User: What surface does this antibody Fv cover on its target, a bacterial hemoglobin-like protein?

Target: MQTLYDQLGGEQKVRELADAFYDVMDTNERAKTIRALHPKNLDASREKFFMFLSGWLGGPPLYVNHFGHPRLRARHLPFPIGEKERDEWMLCMREAMNRVGLNDLVKAQLEGAFFRTADFMRNQG

Starting Fv: VH: EVKLVESGGGLVKPGGSLKLSCAASGFTFSDYYMSWIRQTPEKRLEWVATISSVPSLTYYPDSVKGRFTISKDNARNTLYLQMSSLRSGDTALYYCTRSRYRTVPFDVWGQGTTVTVSS VL: DVLMTQTPLSLPVSLGDQASISCRSSQSLEYYRSNNRLEWYLQKPGQSPKLLIYKGSNRYSGVPDRFSGSGSGTDFTLKISRVEAEDLGVYYCFQSLSYRYTFGSGTKLEIK

The two are predicted to dock like this:
């Protein structure tokens, strides 16, 4: 059975998705709240997100190999992550999936999983 | 001013080892991918190694994989290339270069340091 | 690996001529939103290479507007509208799509 990583198109497509995600965050006014939580230069964010997505989608576990277990919730505790930030995150991810041309079945599978992961990061009511 | 200065080149026998250094100044070194590109005597440009900004992912072509190691020291703003098991085909002028992550590749180059592998 | 084929290998010109250099890749260099991962470099005699064009058509800072890049997918062209003496040297195309980076073999622009 193919992994989602393979179904998306492997390393190149996952990198495209990570890049498109941050391009949307950097340019869309409706994502300015979560953009403000990121450094001025997004290159490290792009790289880390690609590494995380690779393993999360069933590809090479790049993030774990370099950083250890992601501990996503613990890493986000210093930042105010509420429903607004979750929804802005999902807006960026939905648009990124459209820009990289994922088919509708793959988008539907990923949207639910991404929402659950993004919602897990909330630490504000 | 953005500047890259390579050093450590020289004459070495086949099978030998050599470590190249590249001193960087004028920019935030830890924000950039760094690469070694070499130019052969025939003037072909060949990519040798790349190291990511954060964290350090490393990439090599098959021709040097297992023999060369790229590394960087962010505290000293220095890029390194450790070369071992050198062959005559490794004779080249070795350039240090920087890249903006997947947007502007190799926008600044040093002047290069020459490695000659000869009996 | 992505093979990069440049033509011609040598291009003799007179000053003031238009020059055109072709680069073909063995696979498409298109990245999302028509972002072509193709660069052009110039190496003048005795100097290190310098970036001219990135993403197929964007001039790097300080590059004169007589240089233009065009093309997409697998076929790319660098044009110089009026060759000046400072433009002489070797032009290389390069693909940045894959981290297994590859260069074309070079095109030497030289005076007739």
């Amino acid at each position: 059975m193919q992994t989602l990583y393979d179904q998306l198109g492997g390393e190149q497509k996952v990198r495209e998705l990570a890049d498109a995600f941050y391009d949307v965050m950097d340019t869309n006014e409706r994502a300015k709240t979560i953009r403000a939580l990121h450094p001025k230069n997004l290159d490290a964010s792009r790289e880390k997100f690609f590494m995380f997505l690779s393993g999360w989608l069933g590809g090479p576990p790049l993030y774990v190999n370099h950083f250890g277990h992601p501990r996503l919730r613990a890493r986000h505790l210093p930042f105010p992550i509420g429903e607004k930030e979750r929804d802005e995150w999902m807006l960026c991810m939905r648009e990124a999936m459209n820009r990289v041309g994922l088919n509708d079945l793959v988008k539907a599978q990923l949207e639910g999983a991404f929402f659950r992961t993004a919602d897990f990061m909330r630490n504000q009511g | 001013e953005v500047k890259l200065v390579e050093s450590g080149g020289g004459l070495v026998k086949p099978g030998g080892s050599l470590k190249l250094s590249c001193a960087a100044s004028g920019f935030t070194f830890s924000d950039y991918y760094m690469s070694w590109i070499r130019q052969t005597p025939e003037k072909r440009l060949e990519w040798v190694a790349t190291i990511s900004s954060v964290p350090s992912l490393t990439y090599y072509p098959d021709s040097v994989k297992g023999r060369f190691t790229i590394s960087k020291d962010n505290a000293r703003n220095t890029l390194y290339l450790q070369m071992s098991s050198l062959r005559s085909g490794d004779t080249a002028l070795y350039y240090c270069t920087r890249s903006r992550y997947r947007t502007v590749p190799f926008d600044v180059w040093g002047q290069g340091t020459t490695v000659t592998v000869s009996s | 690996d992505v093979l990069m084929t440049q033509t011609p290998l040598s291009l003799p010109v007179s000053l003031g001529d238009q020059a055109s250099i072709s680069c073909r890749s063995s696979q498409s260099l298109e990245y999302y939103r028509s972002n072509n991962r193709l660069e052009w470099y110039l190496q003048k005699p005795g100097q290190s290479p310098k970036l001219l064009i990135y993403k197929g058509s964007n001039r790097y800072s300080g590059v004169p507007d007589r240089f233009s890049g065009s093309g997409s997918g697998t076929d790319f062209t660098l044009k110089i509208s009026r060759v000046e003496a400072e433009d002489l040297g070797v032009y290389y195309c390069f693909q940045s799509l894959s981290y297994r980076y590859t260069f074309g073999s070079g095109t030497k622009l030289e005076i007739k």

Model: A mostly helical, highly charged patch, including target R15, E16, D19, D23, D43, E47 and K48. Numbering runs sequentially along each chain, with no antibody scheme. All structures and binding outcomes here are predicted, not measured.

User: Do heavy-chain S53E and P55Q with light-chain Y32R leave affinity intact?

Model: No, predicted affinity drops sharply, and no reliable pose emerges. In the parent sequence, S53 hydrogen-bonds to target E47, which glutamate might repel, while P55 only grazes target H66. Y32 rests against target E16, D19, A20, R99 and V100 and hydrogen-bonds to D23.

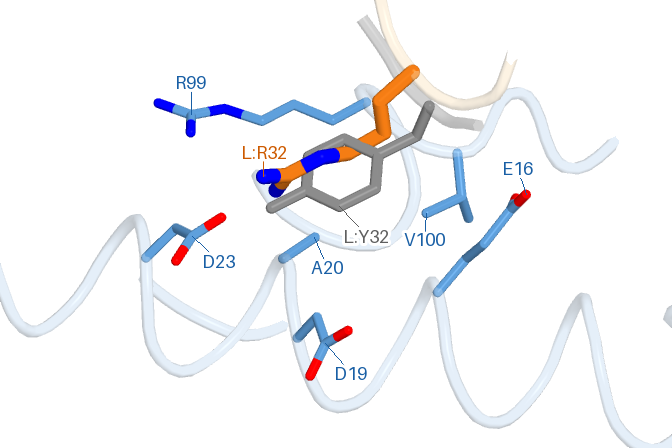
Light-chain Y32R overlaid on the parent pose near target E16, D19 and D23, with the old side chain gray, the new orange and target residues blue. Here and below, any dashes link polar atoms that lie close in one sampled model; the text goes by what most predictions agree on, which may be fewer bonds.

User: Do heavy-chain D31H, L57S and Y101N do anything to binding?

Model: Yes, they greatly weaken it in the prediction, leaving the pose uncertain. D31 hydrogen-bonds to target N41, L57 lies against M51 and H66, and Y101 covers D43, R46 and E47. Shrinking both larger side chains plausibly costs packing.

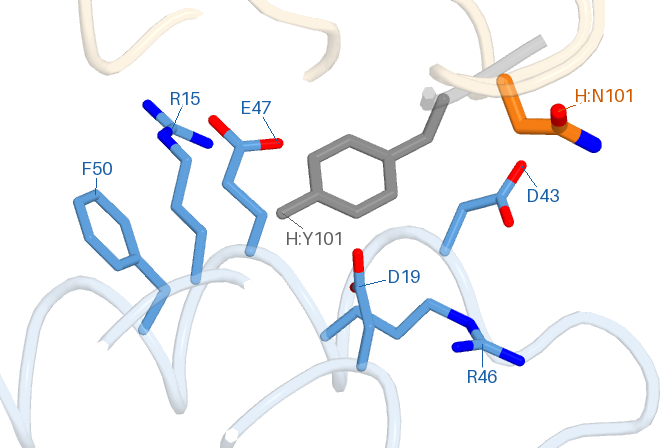
Heavy-chain Y101N overlaid on the parent pose near target D43, R46 and E47.

User: Could heavy-chain S52Y and S99D boost binding?

Model: No, predicted binding falls steeply, without a dependable pose. S52 hydrogen-bonds to target E47, and S99 has no stable contact. Tyrosine may crowd the site, or aspartate may suit this acidic surface poorly.

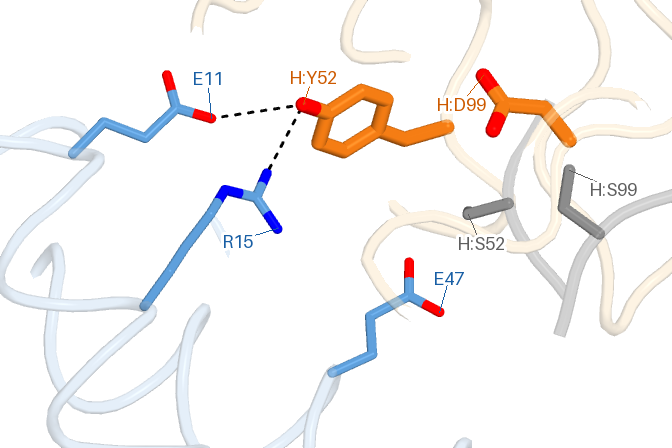
Heavy-chain S52Y and S99D with target E11, R15 and E47.

User: Does affinity survive light-chain Y32K alone?

Model: No, predicted affinity plunges and the Fv finds no convincing placement. Lysine might seem suited to target E16, D19 and D23, but tyrosine apparently offers more: a flat ring for packing and a hydroxyl for D23.

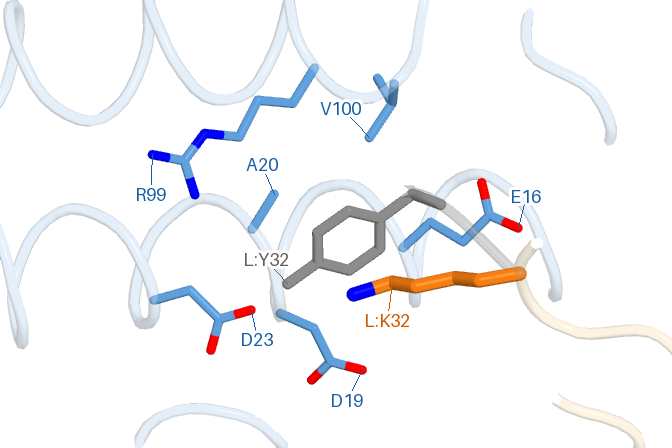
Light-chain Y32K with target E16, D19, A20, D23, R99 and V100.

User: Do heavy-chain S53D and light-chain Y32Q make any difference?

Model: Yes, modelled binding is far weaker, with no trustworthy pose. Aspartate would bring negative charge toward target E47, and glutamine lacks the ring that lies across E16 and A20. Either could be responsible.

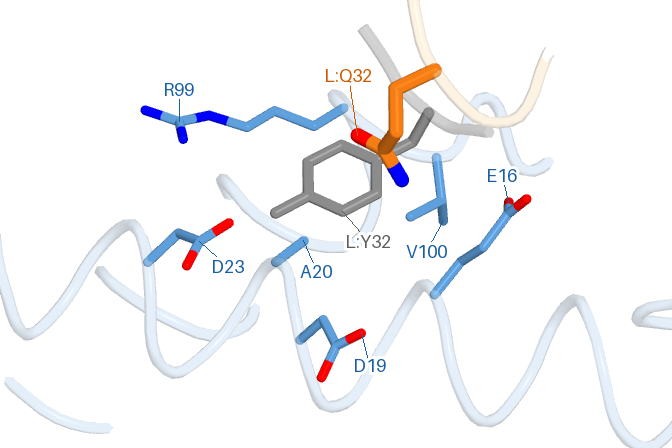
Light-chain Y32Q overlaid on the parent pose near target E16, A20 and D23.

User: Might heavy-chain Y59D and light-chain Y99N improve binding?

Model: No, predicted binding is much poorer and the pose is unresolved. Both tyrosines hydrogen-bond to target R15, and Y99 also leans on it. The shorter replacements may not reach, despite aspartate's complementary charge.

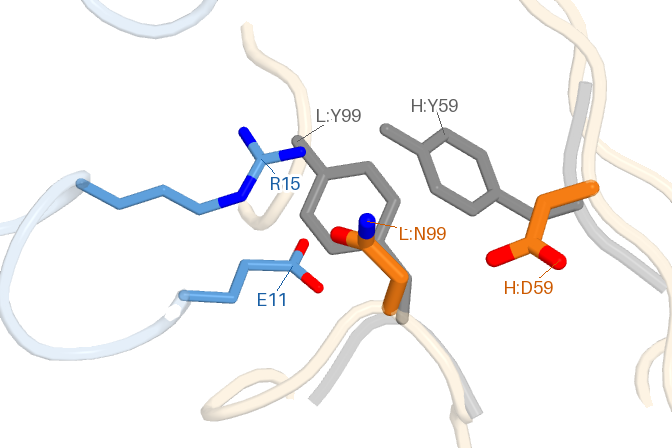
Heavy-chain Y59D and light-chain Y99N overlaid on the parent pose near target E11 and R15.

User: Do heavy-chain Y33G, S53T and R100H preserve affinity?

Model: Yes, predicted affinity is about level, though the parent sequence stays. Y33's packing and S53's hydrogen bond with target E47 disappear, as does R100's salt bridge to D43. Heavy-chain V54 gains packing on target E47 and M51, and light-chain Y31 on D19, perhaps compensating.

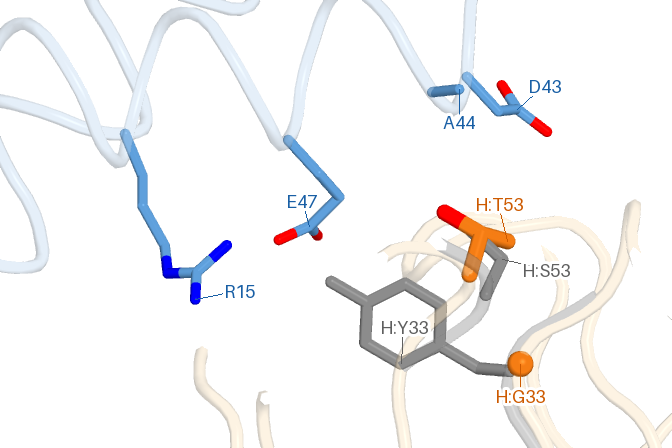
Heavy-chain S53T and Y33G with target R15, D43, A44 and E47.

User: Do heavy-chain Y33H and S53R affect binding?

Model: Yes, predicted binding drops heavily, and no clear pose remains. Both original residues contact target E47. Since the previous mutant tolerates losing those contacts, I suspect arginine is too bulky at 53, though histidine could contribute.

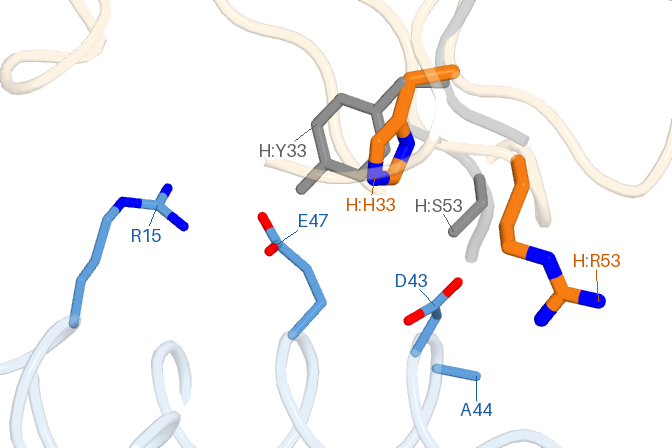
Heavy-chain S53R and Y33H with target R15, D43, A44 and E47.

User: Could heavy-chain Y33R and light-chain R33N strengthen binding?

Model: Yes, predicted binding improves, and this mutant becomes the parent sequence. Light-chain N33 no longer contacts target R99, plausibly relieving repulsion between two arginines. Heavy-chain R33 only brushes target E47, while heavy-chain R100 loses its D43 salt bridge and Y101 its E47 packing. Neither substitution can be credited separately.

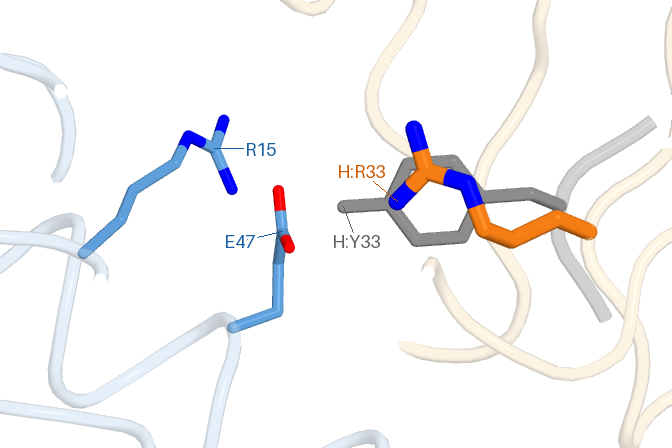
Heavy-chain Y33R with target R15 and E47.

User: Does affinity hold with heavy-chain R102V and light-chain Y32W?

Model: No, computed affinity falls far, with no credible pose. Valine cannot keep R102's salt bridge to target D19. Tryptophan is aromatic, but is larger than tyrosine and lacks its hydroxyl for D23. Either could explain the drop.

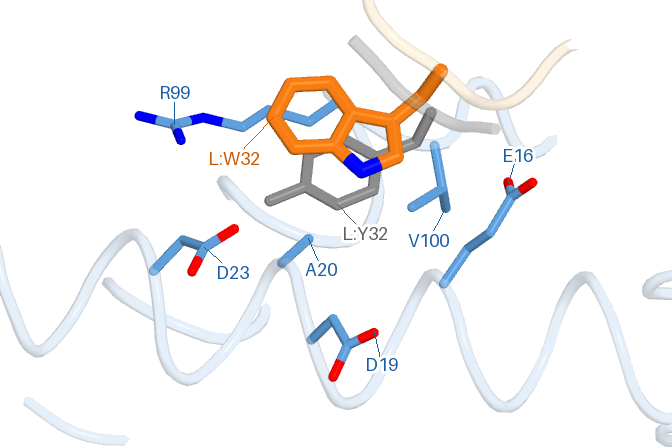
Light-chain Y32W overlaid on the parent pose near target E16, D19 and D23.

User: Does heavy-chain S52L do anything at all?

Model: Yes, it strengthens predicted binding and is carried forward. In the current parent sequence, S52 has no lasting contact, whereas leucine packs against target E47, probably along its nonpolar stem. Heavy-chain R33 gains a salt bridge to target D43, and D31 and S56 gain backbone hydrogen bonds to N41 and H66, although P55 and Y101 lose contacts. Leucine may fit where the earlier, bulkier tyrosine does not.

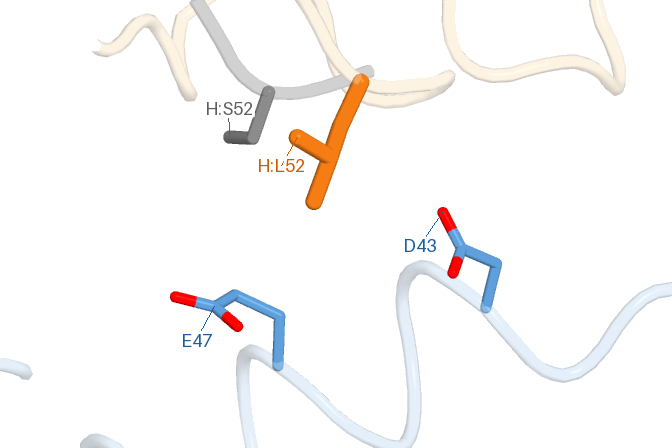
Heavy-chain S52L with target D43 and E47.

User: Could heavy-chain Y101T and light-chain Y31N raise affinity?

Model: No, predicted affinity declines. T101 loses tyrosine's contact with target D43. Y31 packs against target Q12, E16 and D19, hydrogen-bonding to D19 and the R15 and E16 backbone, while asparagine keeps only the E16 packing. Neighboring light-chain E30 and Y32 also lose contacts, suggesting a looser loop.

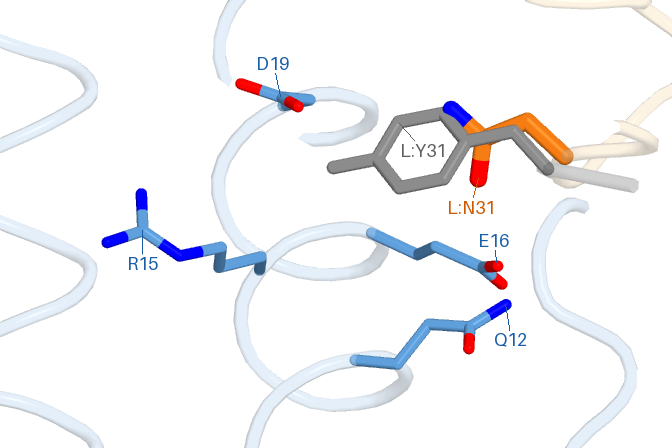
Light-chain Y31N with target Q12, R15, E16 and D19.

User: Do heavy-chain V54D and Y101K with light-chain E30R leave affinity intact?

Model: Predicted affinity actually rises, giving a new parent sequence. V54 only skims target K48, whereas D54 packs against it and forms a salt bridge, and heavy-chain L57 now reaches it too. K101 gives up the D43 contact, and R30 keeps the backbone hydrogen bond to Q12. The new charge pair is a plausible cause, though untested alone.

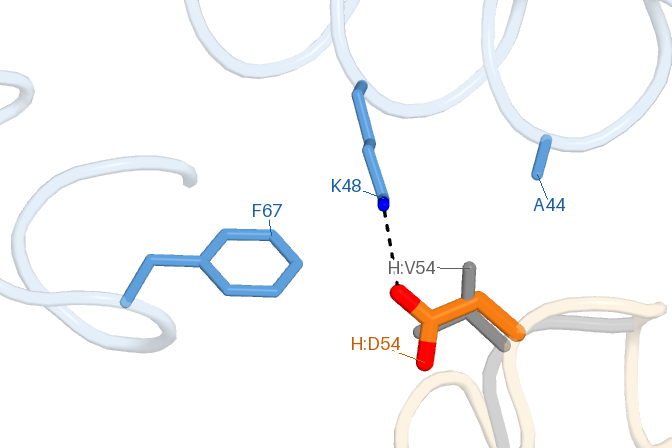
Heavy-chain V54D with target A44, K48 and F67.

User: Do heavy-chain L57I with light-chain S34G and Y60F change binding?

Model: Yes, predicted binding weakens, so the parent sequence stands. Isoleucine keeps leucine's contacts with target E47, K48 and F67 but loses M51 and H66. Heavy-chain S56 also loses its hydrogen bonds to H66, although Y59 picks up M51. Neither light-chain position steadily touches the target, so isoleucine's earlier branch point is my suspect, though indirect effects remain possible.

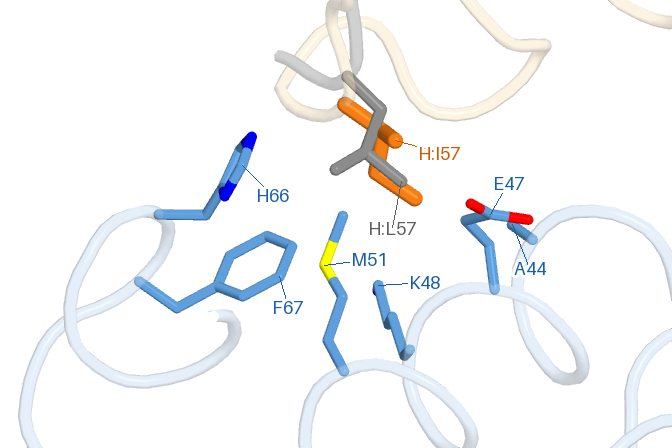
Heavy-chain L57I with target E47, K48, M51, H66 and F67.

User: Which design comes out best?

Model: The one with heavy-chain Y33R, S52L, V54D and Y101K and light-chain E30R and R33N. It is predicted to bind far better than the start, with a confidently modelled interface.

Final Fv: VH: EVKLVESGGGLVKPGGSLKLSCAASGFTFSDYRMSWIRQTPEKRLEWVATILSDPSLTYYPDSVKGRFTISKDNARNTLYLQMSSLRSGDTALYYCTRSRKRTVPFDVWGQGTTVTVSS VL: DVLMTQTPLSLPVSLGDQASISCRSSQSLRYYNSNNRLEWYLQKPGQSPKLLIYKGSNRYSGVPDRFSGSGSGTDFTLKISRVEAEDLGVYYCFQSLSYRYTFGSGTKLEIK

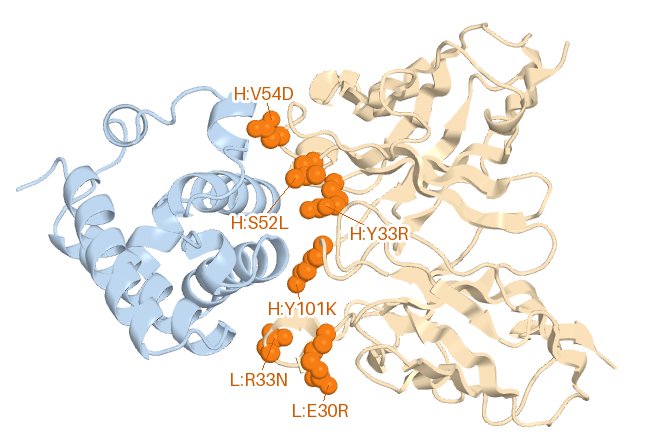
The final complex, with the target pale blue, the binder pale orange and side chains that differ from the start as orange spheres.

User: So what does this target want?

Model: The predictions favor tyrosines at light-chain 31 and 32, packing and hydrogen-bonding along the target's E16 to D23 stretch, with the clearest evidence for Y32. They favor leucine at heavy-chain 52 against target E47, and probably at 57 against M51, H66 and F67. Around these sit complementary charges: heavy-chain R33 with target D43, D54 with K48, and R102 with D19.

They disfavor replacing light-chain Y32. Less certainly, since the substitutions come in groups, they argue against charged residues at heavy-chain 53, shortening heavy-chain Y59 and light-chain Y99 together, and placing arginine beside target R99.